# Nanobody variants against a BrnT family toxin

## Target and site

The target was a bacterial toxin of the BrnT family, the toxic partner in a toxin–antitoxin pair. The site consisted of a short helical stretch, several strands and their adjoining loops, and the binder was a 123-residue nanobody (VHH). All structures and binding outcomes described here came from computational prediction, not from measurement.

Target sequence: MYDWDDAKREWTLETRGLDFADMDRFDWESALVANDGRADYGEVRFVAIGLLDGETCVVCYTHRGAGIRIISLRKASRKERNLYHGT

Starting nanobody: QVQLQESGGGLVQAGGSLRLSCAASERSSRIKAVGWFRQAPGREREFLAQIGLVLGATYYAESVKDRTTISRDNAKNTVYLEMNNLNADDTGIYFCAAARAVPGIAESFYQYWGQGTQVTVSS

In silico complex, binder last:
Amino acid sequence: MYDWDDAKREWTLETRGLDFADMDRFDWESALVANDGRADYGEVRFVAIGLLDGETCVVCYTHRGAGIRIISLRKASRKERNLYHGT
Amino acid sequence: QVQLQESGGGLVQAGGSLRLSCAASERSSRIKAVGWFRQAPGREREFLAQIGLVLGATYYAESVKDRTTISRDNAKNTVYLEMNNLNADDTGIYFCAAARAVPGIAESFYQYWGQGTQVTVSS
């Protein structure tokens, strides 16, 4: 269901302590999802704010067939956490 | 329980347009996305478009993206599908469906389905 660039996964784990492989525990049902306005690179990208193991995180993803390609994963900023919890 | 009702189907001439509506029986906070699918006779249902109900994220199947628009009116609990430049291959039963999360586009991610509306494109 998920795939990713292995180098980006390793970088994200090393620099942010977040692992793309943990996305099977992301709470999609409570997530807020928007189109990523930077999608002029020949693919449609999405940004989701949601919970991963109780932490509010932001994931950028795209569709690959019926599956999801994870592009980036980070902790939410204070403003993004406020947006998420205020809805 | 959420019930979905499609409308707007019928006979359309080739080169014409359709506008379908998907009305929900009630607003539910558990429904996060509405998608449109279609099924030609003897074929599997295919995904056409999806819209998120909170922030309005949209995604379109590649085969129809250049002539299709999905939109919503949350006050009416209604989602619309517009498709232009129809041809005979667009004939089929069109379904709306609702999901509890946005990122899935496979039909297995949709928990609630309408009964479908027939669209027939004449040459």

Residues were numbered sequentially along each chain, without an antibody numbering scheme. Each variant carried one swap in the nanobody and was compared with the template, meaning the best design up to that point.

## CDR1 and CDR3 at target Glu29

Lys32Arg, in CDR1, was predicted to be neutral. Both lysine and arginine hydrogen-bonded to the backbone of target Glu29, so either long, basic side chain appeared able to do the job. The starting design remained the template.

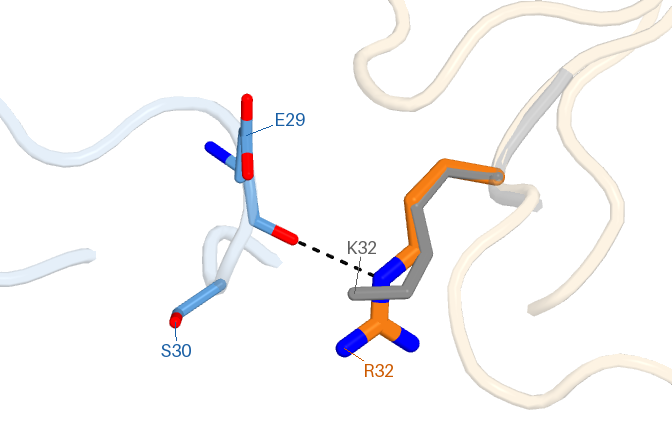
Lys32Arg beside target Glu29 and Ser30, with the old side chain in gray, the new one in orange and target residues in blue. In every panel, a dashed line is a polar contact in that particular model; a bond that most other predictions lack is treated as absent in the text.

Arg100Asn, in CDR3, also left predicted affinity about level and was not kept. Asparagine lay against target Glu29 as arginine had, which suggested that a positive charge was not essential here.

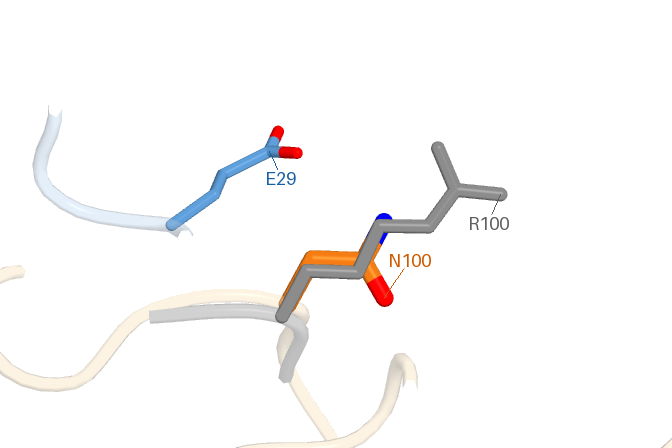
Arg100Asn next to target Glu29.

## CDR2 along the target strands

Thr58Ser made no appreciable difference to predicted binding, and the template stayed as it was. Binder position 58 hydrogen-bonded to target Asn35 through its backbone, a bond that survived the loss of threonine's methyl group.

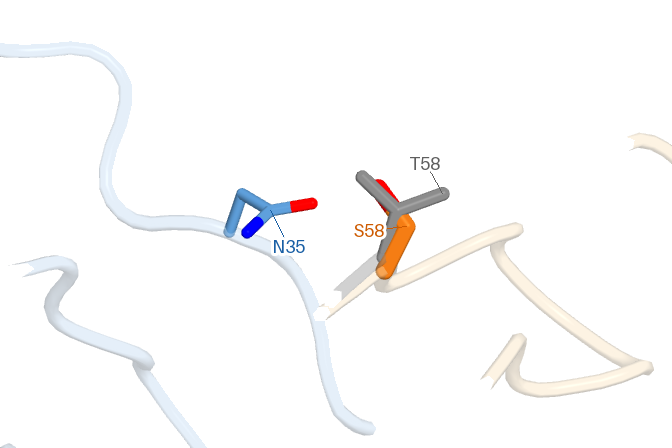
Thr58Ser next to target Asn35.

With Leu55Ile, predicted affinity fell sharply. Leucine had rested on target Leu32, Val33 and Ala34, whereas the variant could not be placed reliably on the target. Isoleucine is equally large and hydrophobic but branches closer to the backbone, so shape may have mattered. Leucine stayed.

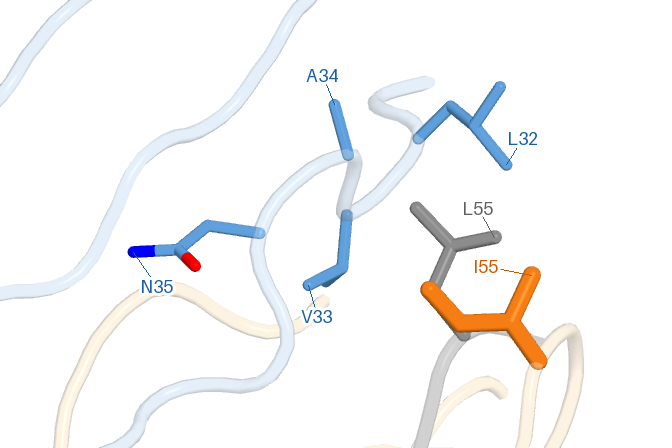
Leu55Ile with target Leu32, Val33, Ala34 and Asn35.

Ala57Leu was predicted to be strongly deleterious and was dropped. The binder's small alanine had sat against target Val33, Ala34 and Phe46, and with leucine no trustworthy binding mode emerged. There was probably too little room for the larger side chain.

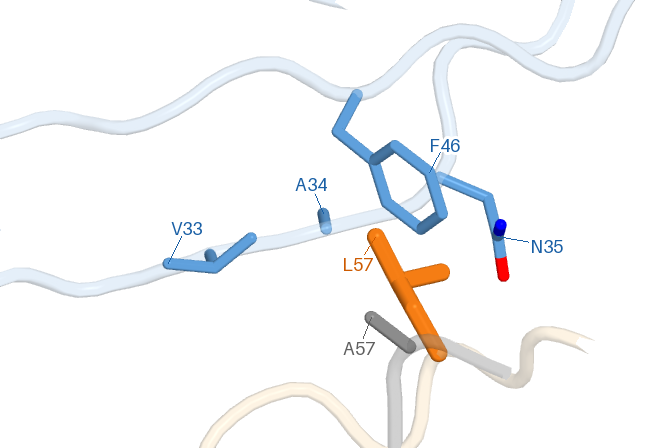
Ala57Leu, laid onto the earlier design's pose, with target Val33, Ala34, Asn35 and Phe46.

Predicted affinity held steady with Gly56Thr, so glycine was retained. Both residues only grazed target Asn35, and the added side chain found nothing new to engage.

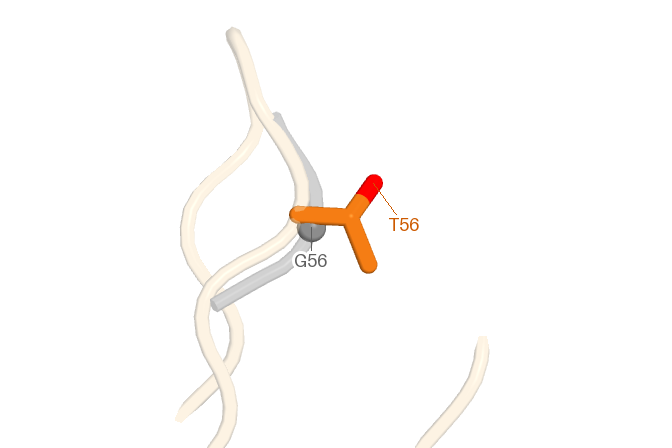
Gly56Thr, with no target residue close enough to be drawn.

Tyr59Val brought a large predicted loss and was discarded. The binder's tyrosine had spanned target Val44, Phe46 and His63, while valine kept Phe46 and His63 but no longer reached Val44. This patch seemed to need the length and broad face of the aromatic ring.

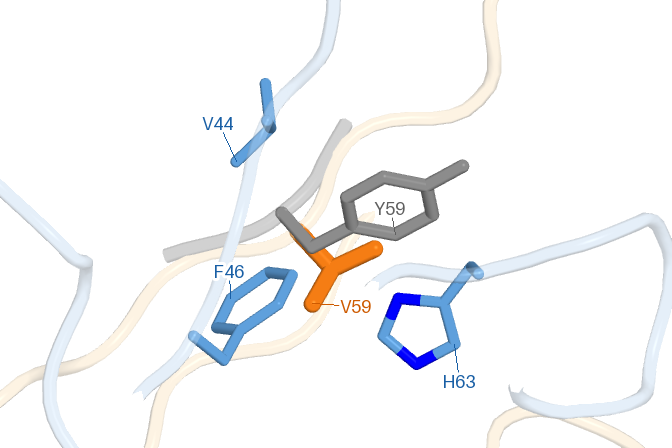
Tyr59Val with target Val44, Phe46 and His63.

Gly56Ser was predicted to be neutral, and the template did not change. Like glycine and threonine, serine made only marginal contact with target Asn35. Position 56 thus appeared to tolerate small side chains without profiting from them.

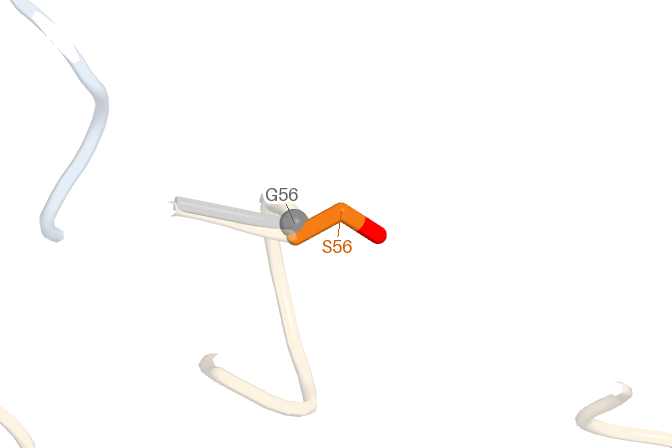
Gly56Ser, with no target residue near enough to appear.

## Side chains facing target Glu29 and Asn35

Arg100Asp was predicted to weaken binding and was set aside. Aspartate still touched target Glu29, but it put one negative charge close to another. Since the similarly sized, uncharged asparagine had been tolerated, repulsion was the likely cause.

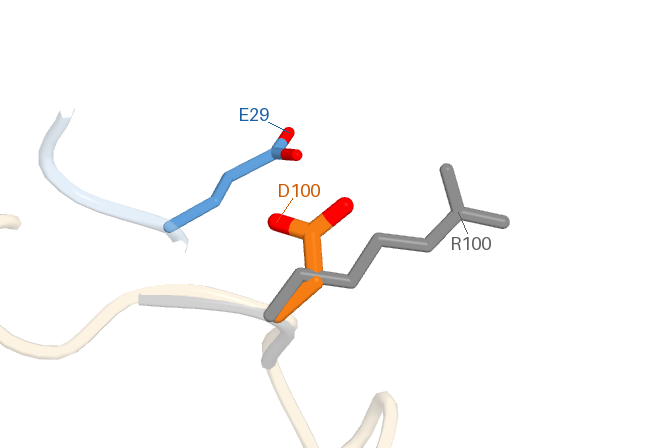
Arg100Asp next to target Glu29.

Predicted affinity rose with Thr58Tyr. The backbone hydrogen bond to target Asn35 remained, and the tyrosine side chain now lay against that residue as well. The ring plausibly supplied contact surface that neither threonine nor serine could offer. This variant became the template.

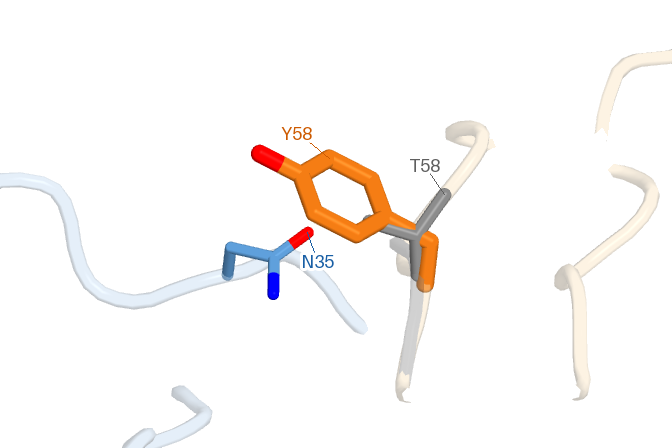
Thr58Tyr next to target Asn35.

## CDR2 at the hydrophobic strand residues

Leu55Gly caused a steep decrease in predicted affinity and was not adopted. In the current template, the binder's leucine covered target Leu32 and Val33, whereas glycine only brushed these residues and Ala34. Removing the side chain presumably gave up the burial of this nonpolar surface.

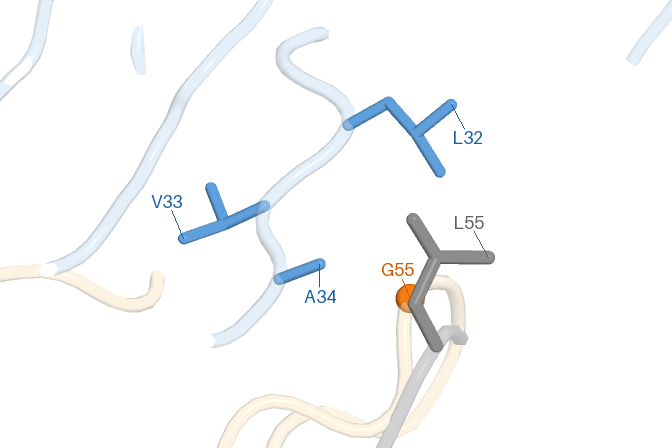
Leu55Gly with target Leu32, Val33 and Ala34.

Tyr59Pro was predicted to weaken binding severely, so tyrosine stayed. The variant yielded no dependable model of the complex. Proline lacks the ring that had covered target Val44, Phe46 and His63, and it may also have distorted the binder's backbone next to the hydrogen bond from position 58.

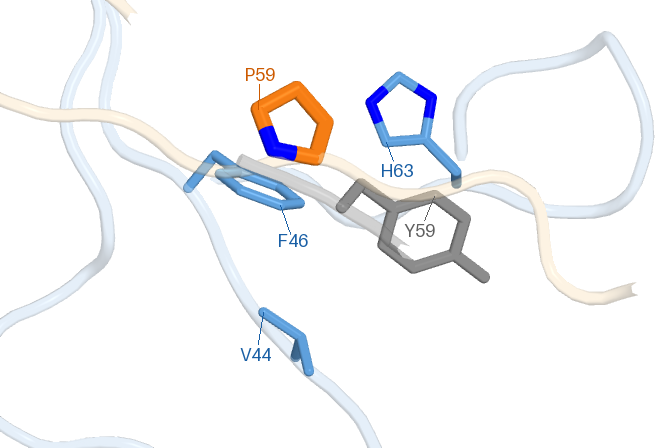
Tyr59Pro with target Val44, Phe46 and His63.

For Leu55Tyr the predicted loss was also large, and the swap was rejected. Tyrosine touched target Leu32 and Val33 just as leucine had, so the contacts alone did not explain the result. Taken with isoleucine and glycine, it suggested that the position depended on leucine's particular size and shape.

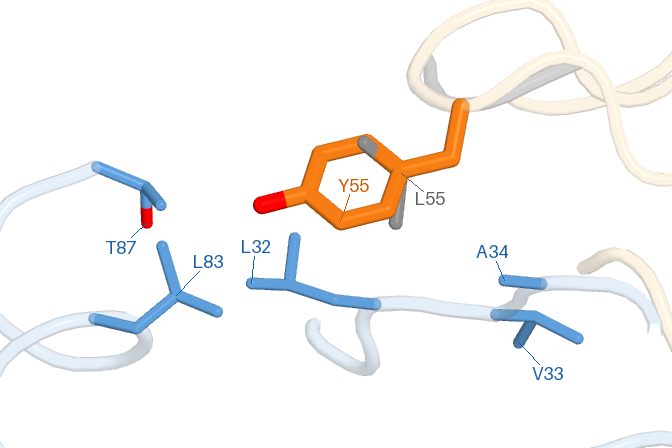
Leu55Tyr with target Leu32, Val33, Ala34, Leu83 and Thr87.

## CDR3 around target Met1, Trp28, Tyr61 and His63

Pro103Ile was predicted to be beneficial. Proline had contacted target Trp28, Tyr61 and Ile68, and isoleucine kept Trp28 and Ile68 while trading Tyr61 for Met1. Elsewhere in the loop, binder Val102 gained a backbone hydrogen bond to target Tyr61, and binder Ala106 settled against target Ala66. Releasing proline's backbone constraint may have let CDR3 fit more closely while keeping a nonpolar side chain in this hydrophobic area. The new template carried Thr58Tyr + Pro103Ile.

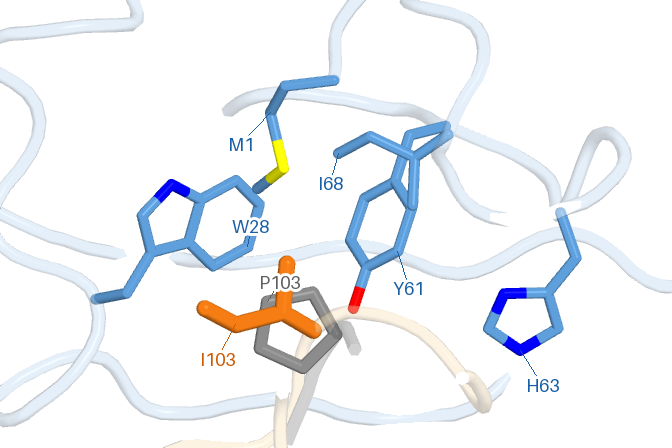
Pro103Ile with target Met1, Trp28, Tyr61, His63 and Ile68.

Predicted affinity decreased with Phe109Glu, which was not carried forward. The binder's phenylalanine had leaned on target Met1, but glutamate scarcely reached it. The bond from binder Val102 to target Tyr61 and the contact of binder Ala106 with target Ala66 disappeared too. A charged side chain was probably a poor partner for methionine, and the ring may have helped hold the loop in place.

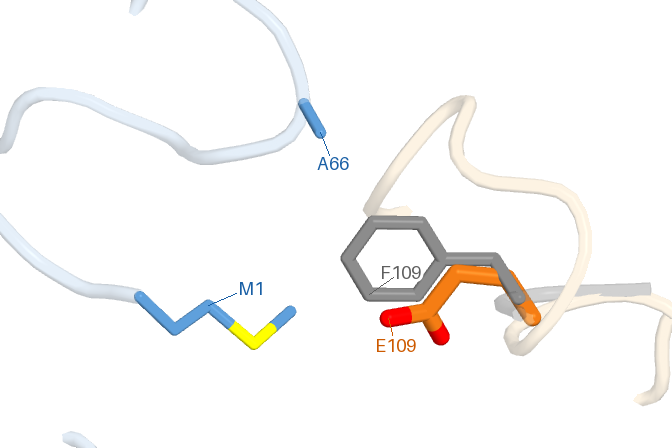
Phe109Glu with target Met1 and Ala66.

Val102Phe gave a predicted gain. Phenylalanine preserved the contact with target Val33 and the backbone hydrogen bond to Tyr61, and it extended to target Phe46. Target His63 also picked up hydrogen bonds from binder Gln50 and the backbone of binder Ile103. The larger ring likely filled the space beside Val33 and Phe46 better and steadied the neighboring contacts. The template became Thr58Tyr + Val102Phe + Pro103Ile.

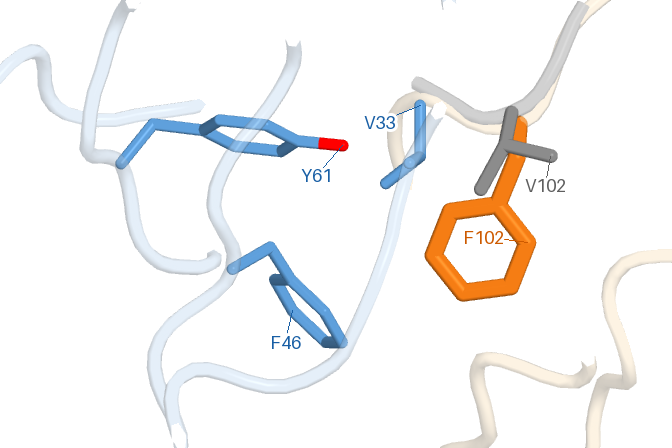
Val102Phe with target Val33, Phe46 and Tyr61.

Ile103Trp was predicted to be highly deleterious, and isoleucine was kept. Tryptophan retained the contacts with target Met1, Trp28 and Ile68 and the backbone bond to His63, and it even reached target Tyr2. However, binder Ala106 came away from target Ala66. The bulky indole may have crowded a space suited to a medium-sized side chain, though the contacts accounted poorly for so large a drop.

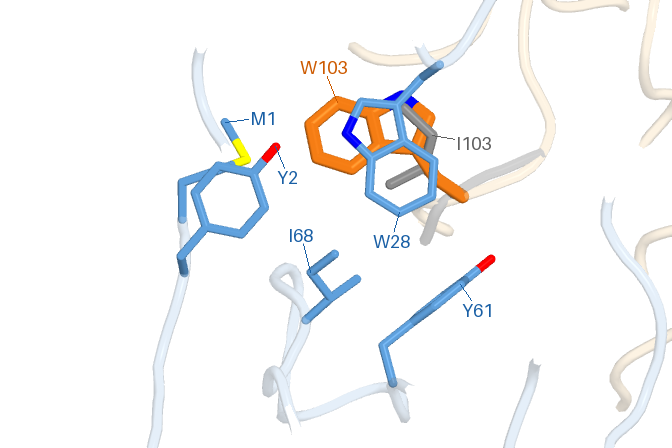
Ile103Trp with target Met1, Tyr2, Trp28, Tyr61 and Ile68.

Ile105His left predicted affinity essentially unchanged. Histidine lay against target His63 as isoleucine had and added a hydrogen bond to it, while the backbone of binder Ile103 gained a bond to target Tyr61. Binder Gln50, meanwhile, lost its bond to His63. These changes may have offset one another, and the template kept Ile105.

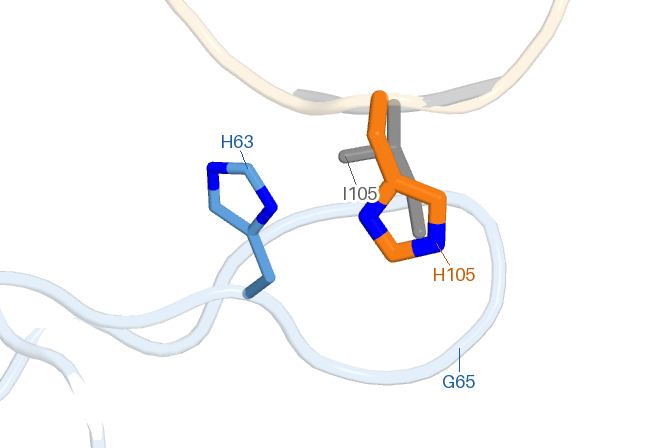
Ile105His with target His63 and Gly65.

## CDR2 at target Val44, Phe46 and His63

Tyr59Pro, tried again on the current template, made predicted affinity fall steeply and was not kept. Tyrosine had still covered target Val44, Phe46 and His63, and the proline variant again lacked a reliable placement. The changes in CDR3 apparently could not compensate for altering this part of CDR2.

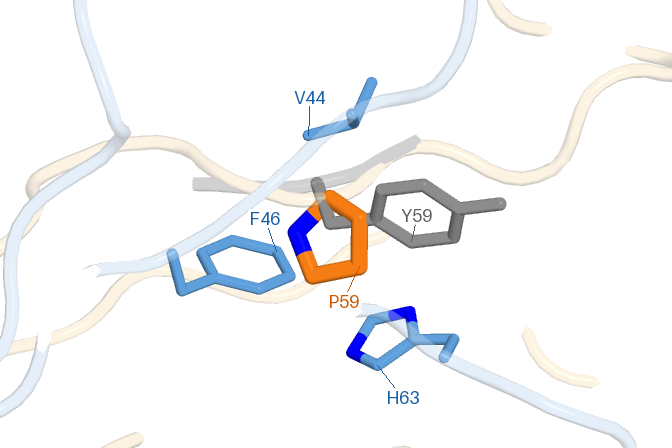
Tyr59Pro, laid onto the earlier design's pose, with target Val44, Phe46 and His63.

## The resulting design

The best design overall was Thr58Tyr + Val102Phe + Pro103Ile. Its predicted affinity was far higher than that of the starting nanobody, and its interface was modelled with confidence. In that model, binder Arg100 also formed a salt bridge with target Glu29.

Final nanobody: QVQLQESGGGLVQAGGSLRLSCAASERSSRIKAVGWFRQAPGREREFLAQIGLVLGAYYYAESVKDRTTISRDNAKNTVYLEMNNLNADDTGIYFCAAARAFIGIAESFYQYWGQGTQVTVSS

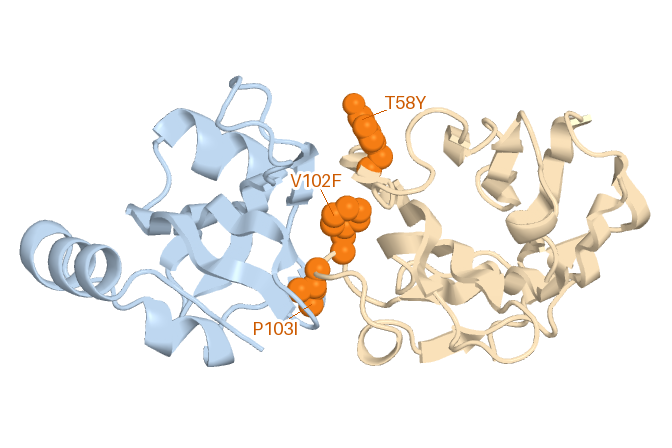
The whole final complex, with the target in pale blue, the binder in pale orange and the side chains that differ from the start as orange spheres.

## What this target wants from a binder

The predictions favored closely fitted, largely nonpolar contacts from CDR2 and CDR3. In CDR2, that meant leucine at 55 over target Leu32 and Val33, a small alanine at 57 against Val33 and Ala34, and tyrosine at 59 across Val44, Phe46 and His63. Tyrosine at 58 added side-chain contact to a backbone hydrogen bond with target Asn35.

In CDR3, they favored phenylalanine at 102 to reach target Val33 and Phe46, a medium-sized isoleucine at 103 among Met1, Trp28 and Ile68, and phenylalanine at 109 against Met1. Backbone hydrogen bonds from this loop to target Tyr61 and His63 accompanied the gains. There was more latitude at binder positions 32 (lysine or arginine), 56 (glycine, serine or threonine), 100 (arginine or asparagine) and 105 (isoleucine or histidine).

The predictions argued against an acidic residue at 100, beside target Glu29, or at 109, beside Met1. They also disfavored extra bulk at 57, tryptophan at 103, and every replacement tried for binder Leu55 or Tyr59.